# Reading the binding surface of a hydroxymyristoyl-ACP dehydratase

The target is a hydroxymyristoyl-ACP dehydratase from Lactobacillaceae, an enzyme of bacterial fatty acid synthesis.

Target sequence: MSIRLTEEEVSEILPQKVPFKFVKDVIELNIEEKYIQAHQMFSNDEFFFEGHFPGNPIVPGVLMIESMAQTSLILLTKVLNIAISEAYLVKIKETTFYNVVRPNEDIFITSIQMIQKAGFWEVTLKIKDKNGKKVARSSLLLKAETN

The site comprises the target's strand residues between E86 and F97, its helical stretch G61 to E66, and loops carrying F20, F47, H52, F53 and P60. A 70-residue minibinder meets it with its third strand, the following loop and a helix.

Starting binder: HDDDDEVLRSEEVIIERDGEVVAIVRIALARDPDGNRLVRLEIDFFGRDARDLDLMFRLMEIDRRFLPDL

Folding the sequences together gives this model.
């Protein structure tokens, strides 16, 4: 069973608020399949574009990682039925950036796999633009406070 | 496969807060066998509270030296 989360619903879930909320809305969340697809767009007026880079604005790679981290934490905490504050990112195991993202470009963050190993959760995600162009891929190691 | 990529430039940065290590960052600009450029990144965080706004800004400063070269 798939659900959507509106921009307001995502804002209520995430502890991060504007300007550090980097998931706009969730297009699809399927708890049984351990699957999420989120949508983000960094608007032209985001504060960090003034310095990154003058005359050549691009989204910082670390903020695209933050989009993937926020997406993976929504997925994990919904799958485990716990509050978002009860999970956290431990490690960015492997991230690859293939292409830059510019202001006002829509990106789609999709989980590829979520597995549990040795008390940790590994979520692998990819980012593509609206035309299917490859932007990034990452494996994130998360921990849940269940004790 | 990542082993087939040619590393063009790389850095390892140890990030400290109050004399304690809070993150280790490994970042590289590479070229795949087809000649396409890519950036690889790995971060170890030390402590649950390591990820805060200050660390995020410090990571952005490292990132800015690599991402524009894609």
């Amino acid at each position: 069973m798939s659900i959507r989360l509106t921009e307001e619903e995502v804002s209520e879930i995430l502890p991060q608020k504007v300007p550090f909320k980097f998931v706009k809305d969730v297009i699809e969340l399927n708890i049984e399949e351990k699957y999420i697809q989120a949508h983000q767009m960094f608007s032209n007026d985001e504060f960090f574009f003034e310095g990154h880079f003058p005359g050549n604005p691009i989204v910082p790679g670390v903020l695209m990682i933050e989009s993937m981290a926020q997406t993976s934490l929504i997925l994990l905490t919904k799958v485990l039925n716990i509050a978002i504050s009860e999970a956290y990112l431990v490690k960015i195991k492997e991230t690859t950036f293939y292409n830059v993202v510019r202001p006002n470009e829509d990106i789609f963050i999709t989980s590829i796999q979520m597995i549990q190993k040795a008390g940790f959760w590994e979520v692998t995600l990819k980012i593509k633009d609206k035309n299917g162009k490859k932007v990034a891929r990452s494996s994130l190691l998360l921990k849940a406070e269940t004790n | 496969h990542d082993d087939d990529d040619e590393v063009l430039r790389s850095e390892e940065v140890i990030i400290e807060r109050d004399g304690e290590v809070v993150a280790i960052v490994r970042i590289a600009l590479a070229r795949d066998p087809d000649g396409n450029r890519l950036v690889r990144l790995e971060i170890d965080f030390f402590g649950r509270d390591a990820r805060d706004l200050d660390l995020m800004f410090r990571l952005m400063e490292i990132d800015r030296r690599f991402l524009p070269d894609l």

Every structure and outcome here is a computed prediction, with no measurement behind it. Each round makes swaps in the template, the top-ranked design at that point. Residues belong to the binder unless marked as the target's.

## The helix face and the paired strand

Round 1 is F57H+D63T. On the helix, F57 rests against target F20 and F47, while D63 touches target P60 and hydrogen-bonds to the backbone of target G61 and V62. Predicted affinity falls, and the template stays. H57 finds no lasting partner, and T63 only grazes the target. Aspartate suits exposed backbone NH groups, so losing those bonds is a plausible cost.

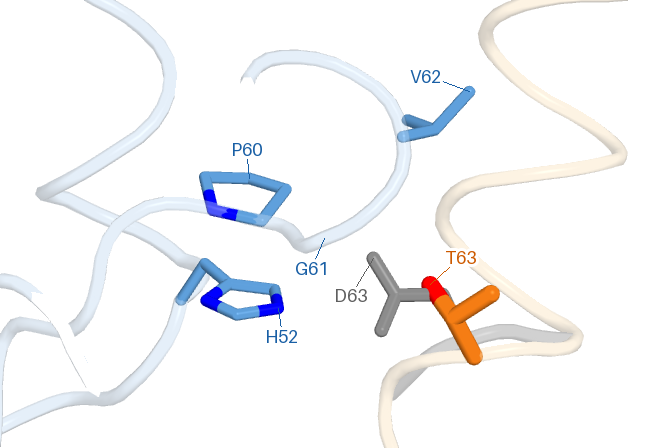
D63T near target H52, P60, G61 and V62, with the old side chain gray, the new one orange and target residues blue. In every panel, a dashed line is a polar contact in that particular model; the text follows the consensus of the predictions, so the two can differ.

Round 2 brings E42D+I43V to the strand. E42 touches target K93 and forms a salt bridge with target K91; I43 meets target I92 through backbone pairing and packing. The design ranks better and becomes the template. D42 trades the salt bridge for a hydrogen bond to the backbone of target E94, V43 keeps its contacts, and L41 gains a hydrogen bond to target T95. The shorter side chains may let the strands sit more snugly.

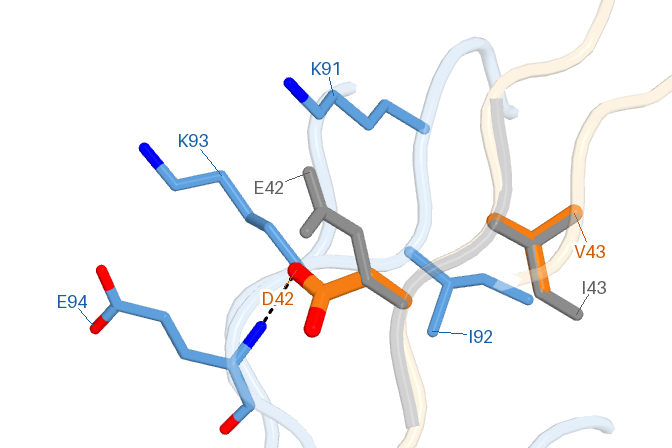
E42D+I43V beside target K91, I92, K93 and E94.

Round 3 tests D63W+R64I, replacing the aspartate bonded to target G61 and V62 and an arginine lying against target F53. The predicted effect is strongly negative. W63 reaches target H52, P60 and F97 but forfeits the backbone bonds, and I64 shifts to target H52. Added bulk apparently does not make up for the lost polar fit.

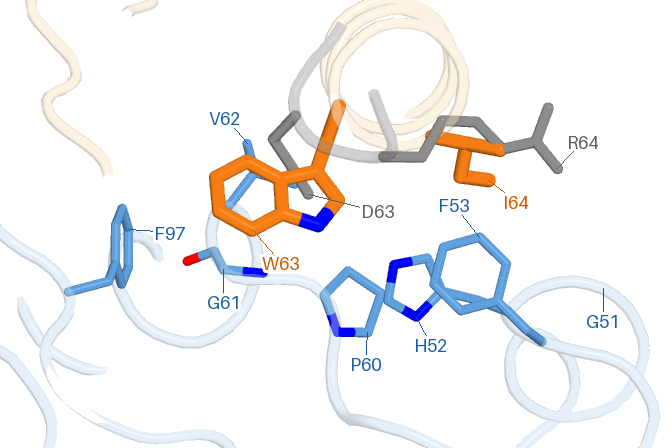
D63W+R64I among target H52, F53, P60, G61, V62 and F97.

Round 4 combines L41K+D63W. L41 pairs with the backbone of target T95 and nestles against target I65 and F97; D63 again starts with its backbone bonds. This design ranks far worse. The binder shifts position, K41 hardly reaches the target, and V39 loses its pairing with target F97. A charge in this greasy spot probably unsettles the strand, though W63 may share the blame.

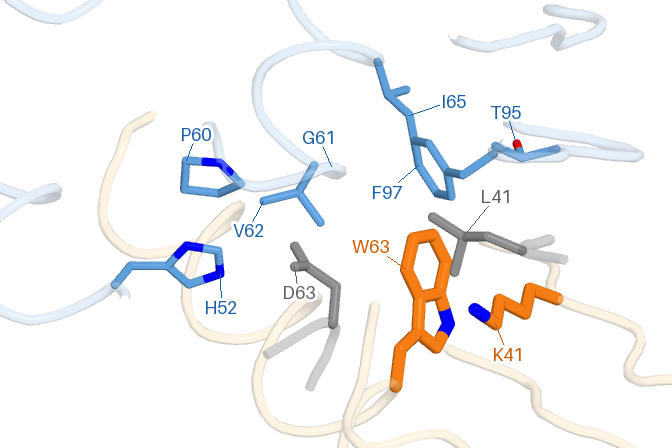
L41K+D63W with target V62, I65, T95 and F97.

## The connecting loop and the helix end

Round 5 makes R48K+R64A. In the loop, R48 touches target Y88 and E145 and bonds to the backbone of target S85; R64 leans on target F53. Predicted affinity rises, and both swaps enter the template. K48 forms a salt bridge with target E145, while A64 still reaches target F53. Lysine may fit the acidic patch better, and arginine's length seems unnecessary at 64.

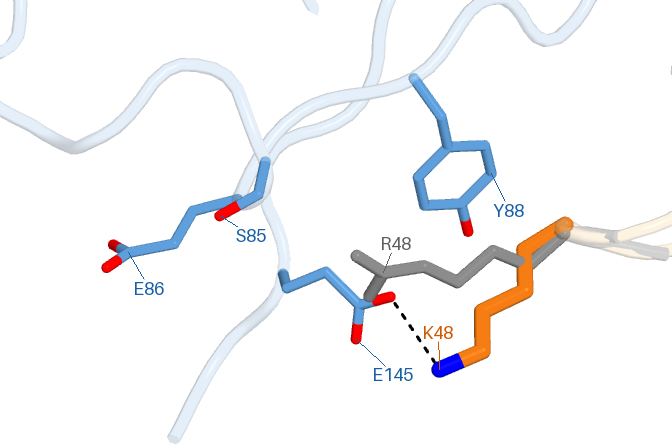
R48K near target S85, E86, Y88 and E145.

In round 6, R51P+D63Y replaces an arginine that bridges to target E66 and touches target L89, along with the aspartate bonded to target G61 and V62. Predicted affinity falls sharply. P51 loses the salt bridge, Y63 packs without hydrogen bonding, and L67 leaves target P60 and F97. Giving up polar anchors in both loop and helix likely explains the drop.

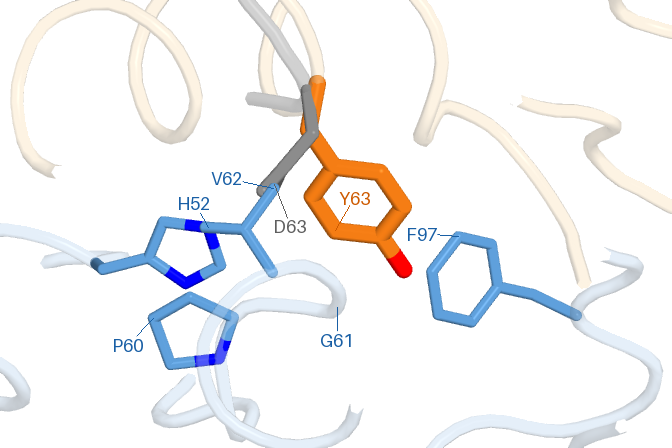
D63Y beside target H52, P60, G61, V62 and F97.

Round 7 applies L67V+P68T at the helix end, where L67 meets target P60 and F97 and P68 meets target F53. The result ranks worse. T68 retains its contact, but V67 keeps only target F97, suggesting that valine is too short to span this hydrophobic patch.

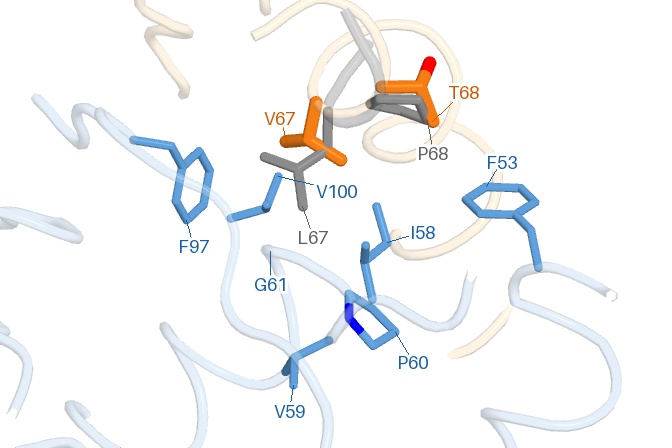
L67V+P68T near target F53, P60 and F97.

## Along the strand and across the helix

Round 8 pairs R40Y+F57V. R40 only brushes target T95 and T96, whereas F57 lies against target F20 and F47. Predicted affinity holds level, so the template is unchanged. Y40 settles on target T96 and V57 loses touch with the target. Either the changes cancel or neither matters much.

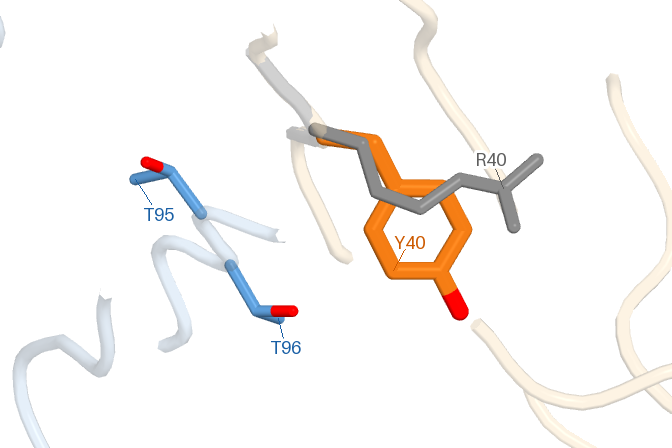
R40Y beside target T95 and T96.

Round 9, V43I+A64R, restores starting residues where V43 meets target I92 and A64 meets target F53. The predicted effect is negative. The contacts are unchanged and do not explain it, although the result agrees with the earlier gains from smaller side chains.

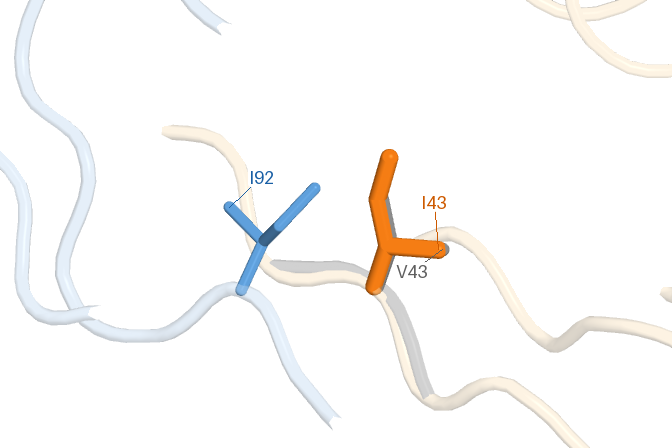
V43I against target I92.

Round 10 introduces F57R+D63E, changing the ring on target F20 and F47 and the acid at target G61 and V62. The design ranks about the same and is not kept. R57 has no stable partner, but E63 preserves the backbone hydrogen bonds. Read with round 1, this suggests that the carboxylate at 63 matters more than the ring at 57.

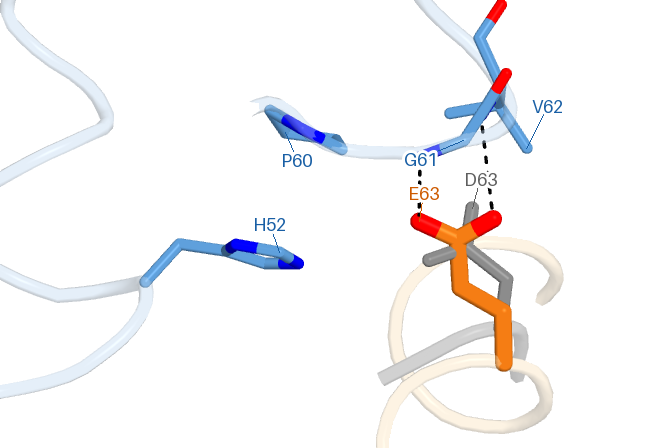
D63E near target H52, P60, G61 and V62.

Round 11 puts R40F+D44W on the strand. R40 skims target T95 and T96, and D44 forms a salt bridge with target K91. There is little predicted effect, and the template stands. F40 contacts target T96, and W44 lies along target K91. Packing may compensate for the lost charge pair.

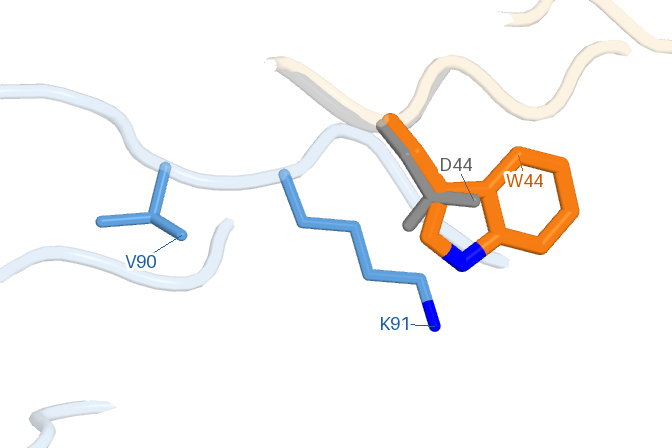
D44W next to target V90 and K91.

Round 12 tries V39H+F57V. V39 both pairs with and presses against target F97; F57 touches target F20 and F47. Predicted affinity falls steeply. H39 keeps its contacts, but L41 loses target F97, L67 loses target P60, and V57 is unengaged. Since F57V was tolerated in round 8, the likelier cause is the larger, more polar histidine disturbing the hydrophobic cluster.

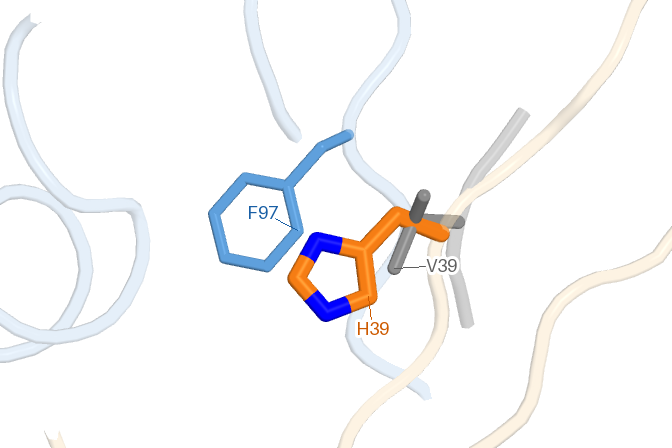
V39H against target F97.

With L38I+A64F, round 13 alters the leucine on target T96 and the alanine on target F53. It ranks worse. I38 adds target Y98, and F64 still meets target F53, so no lost contact accounts for this. A preference for a small residue at 64 would fit the other variants there.

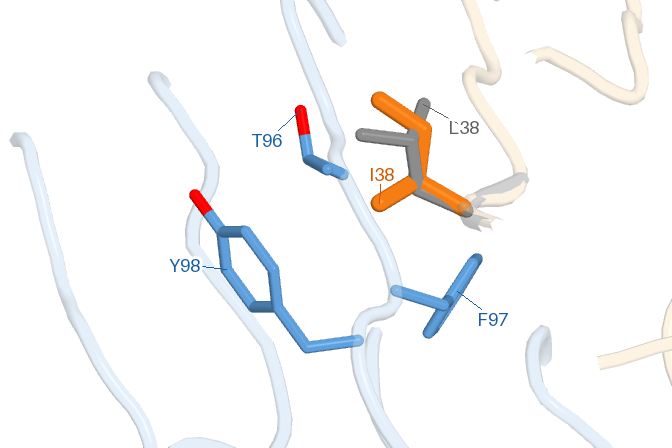
L38I near target T96, F97 and Y98.

Round 14 is L38V+L41M. L38 touches target T96, while L41 bonds to target T95 and contacts target I65 and F97. Predicted affinity barely moves, and neither swap is retained. V38 adds target Y98; M41 loses target I65 but preserves the pairing and the contact with target F97. Unlike lysine, methionine seems an acceptable hydrophobic substitute.

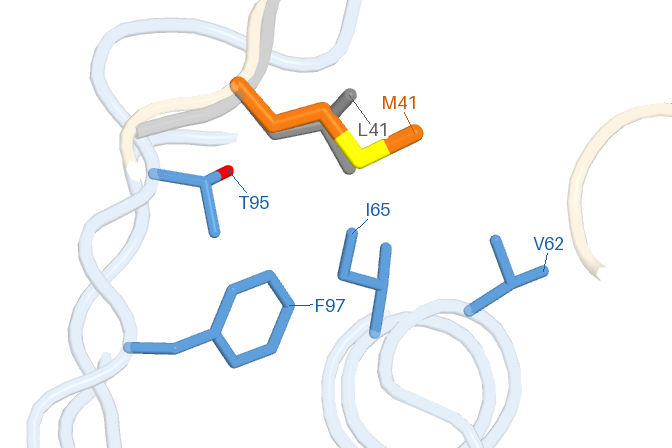
L41M among target V62, I65, T95 and F97.

## Around target E66 and V62

Round 15 makes R51Y+L55T. R51 bridges to target E66 and touches target L89; L55, on the helix, makes no persistent contact. The predicted effect is positive, and this becomes the template. Y51 hydrogen-bonds to target E66 and covers target L89, while K48 now bridges to target E86. Tyrosine's hydroxyl and ring plausibly suit this mixed surface, though T55, still out of contact, could contribute indirectly.

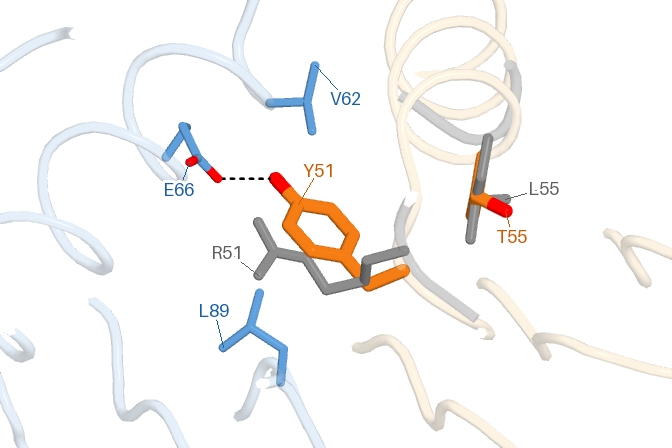
R51Y+L55T with target V62, E66 and L89.

Round 16 tests L59A+L67A on the helix, where L59 touches target V62 and L67 touches target G61 and F97. The design ranks much worse and is dropped. A59 still meets target V62, but A67 exchanges its partners for target F53, and M56 loses target V62. As in round 7, shortening 67 probably leaves the patch underfilled; trimming 59 may add to the loss.

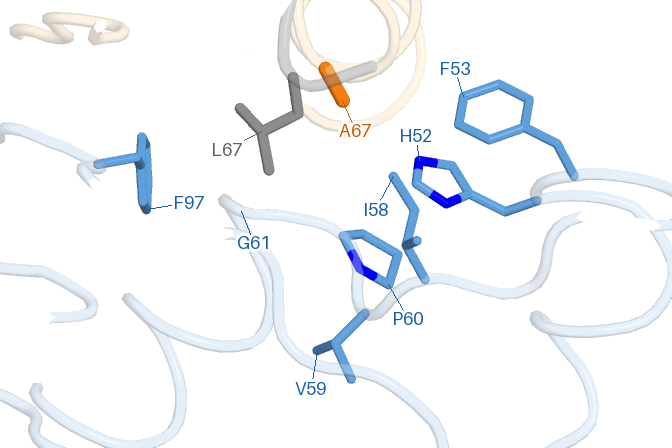
L67A near target F53, P60, G61 and F97.

## What the target favors

The best design comes from round 15 and carries E42D+I43V+R48K+R51Y+L55T+R64A. It ranks far better than the start, and its interface is predicted with confidence.

Final binder: HDDDDEVLRSEEVIIERDGEVVAIVRIALARDPDGNRLVRLDVDFFGKDAYDLDTMFRLMEIDARFLPDL

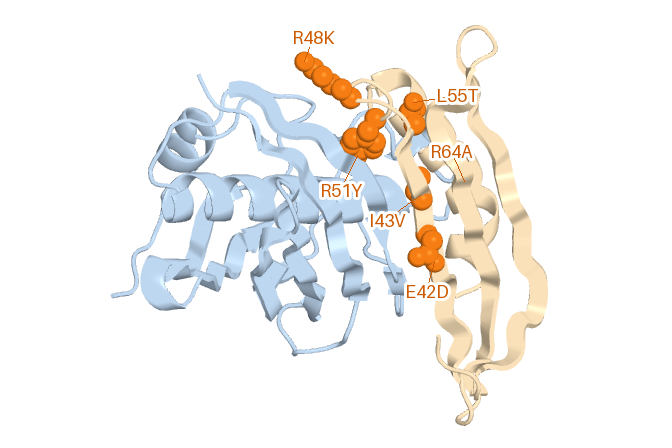
The whole final complex, with the target pale blue, the binder pale orange and side chains that differ from the start as orange spheres.

Because swaps came in pairs, preferences at single positions remain inferences. The predictions favor a strand whose positions 39, 41, 43 and 45 pair with target F97, T95, I92 and V90 and carry hydrophobic side chains. Valine suits 39 and 43, and leucine or methionine suits 41. The favored polar contacts come from aspartate at 42, lysine at 48 near target E86 and E145, and tyrosine at 51 between target E66 and L89.

On the helix, the models favor a carboxylate at 63 for the backbone of target G61 and V62, alanine at 64, and leucine at 67 against target F97. M56, L59 and M60 supply a hydrophobic face around target V62, while positions 40, 44 and 57 appear more forgiving. The predictions argue against aromatics at 63, large residues at 64, histidine at 39, lysine at 41, proline at 51 and shorter side chains at 67.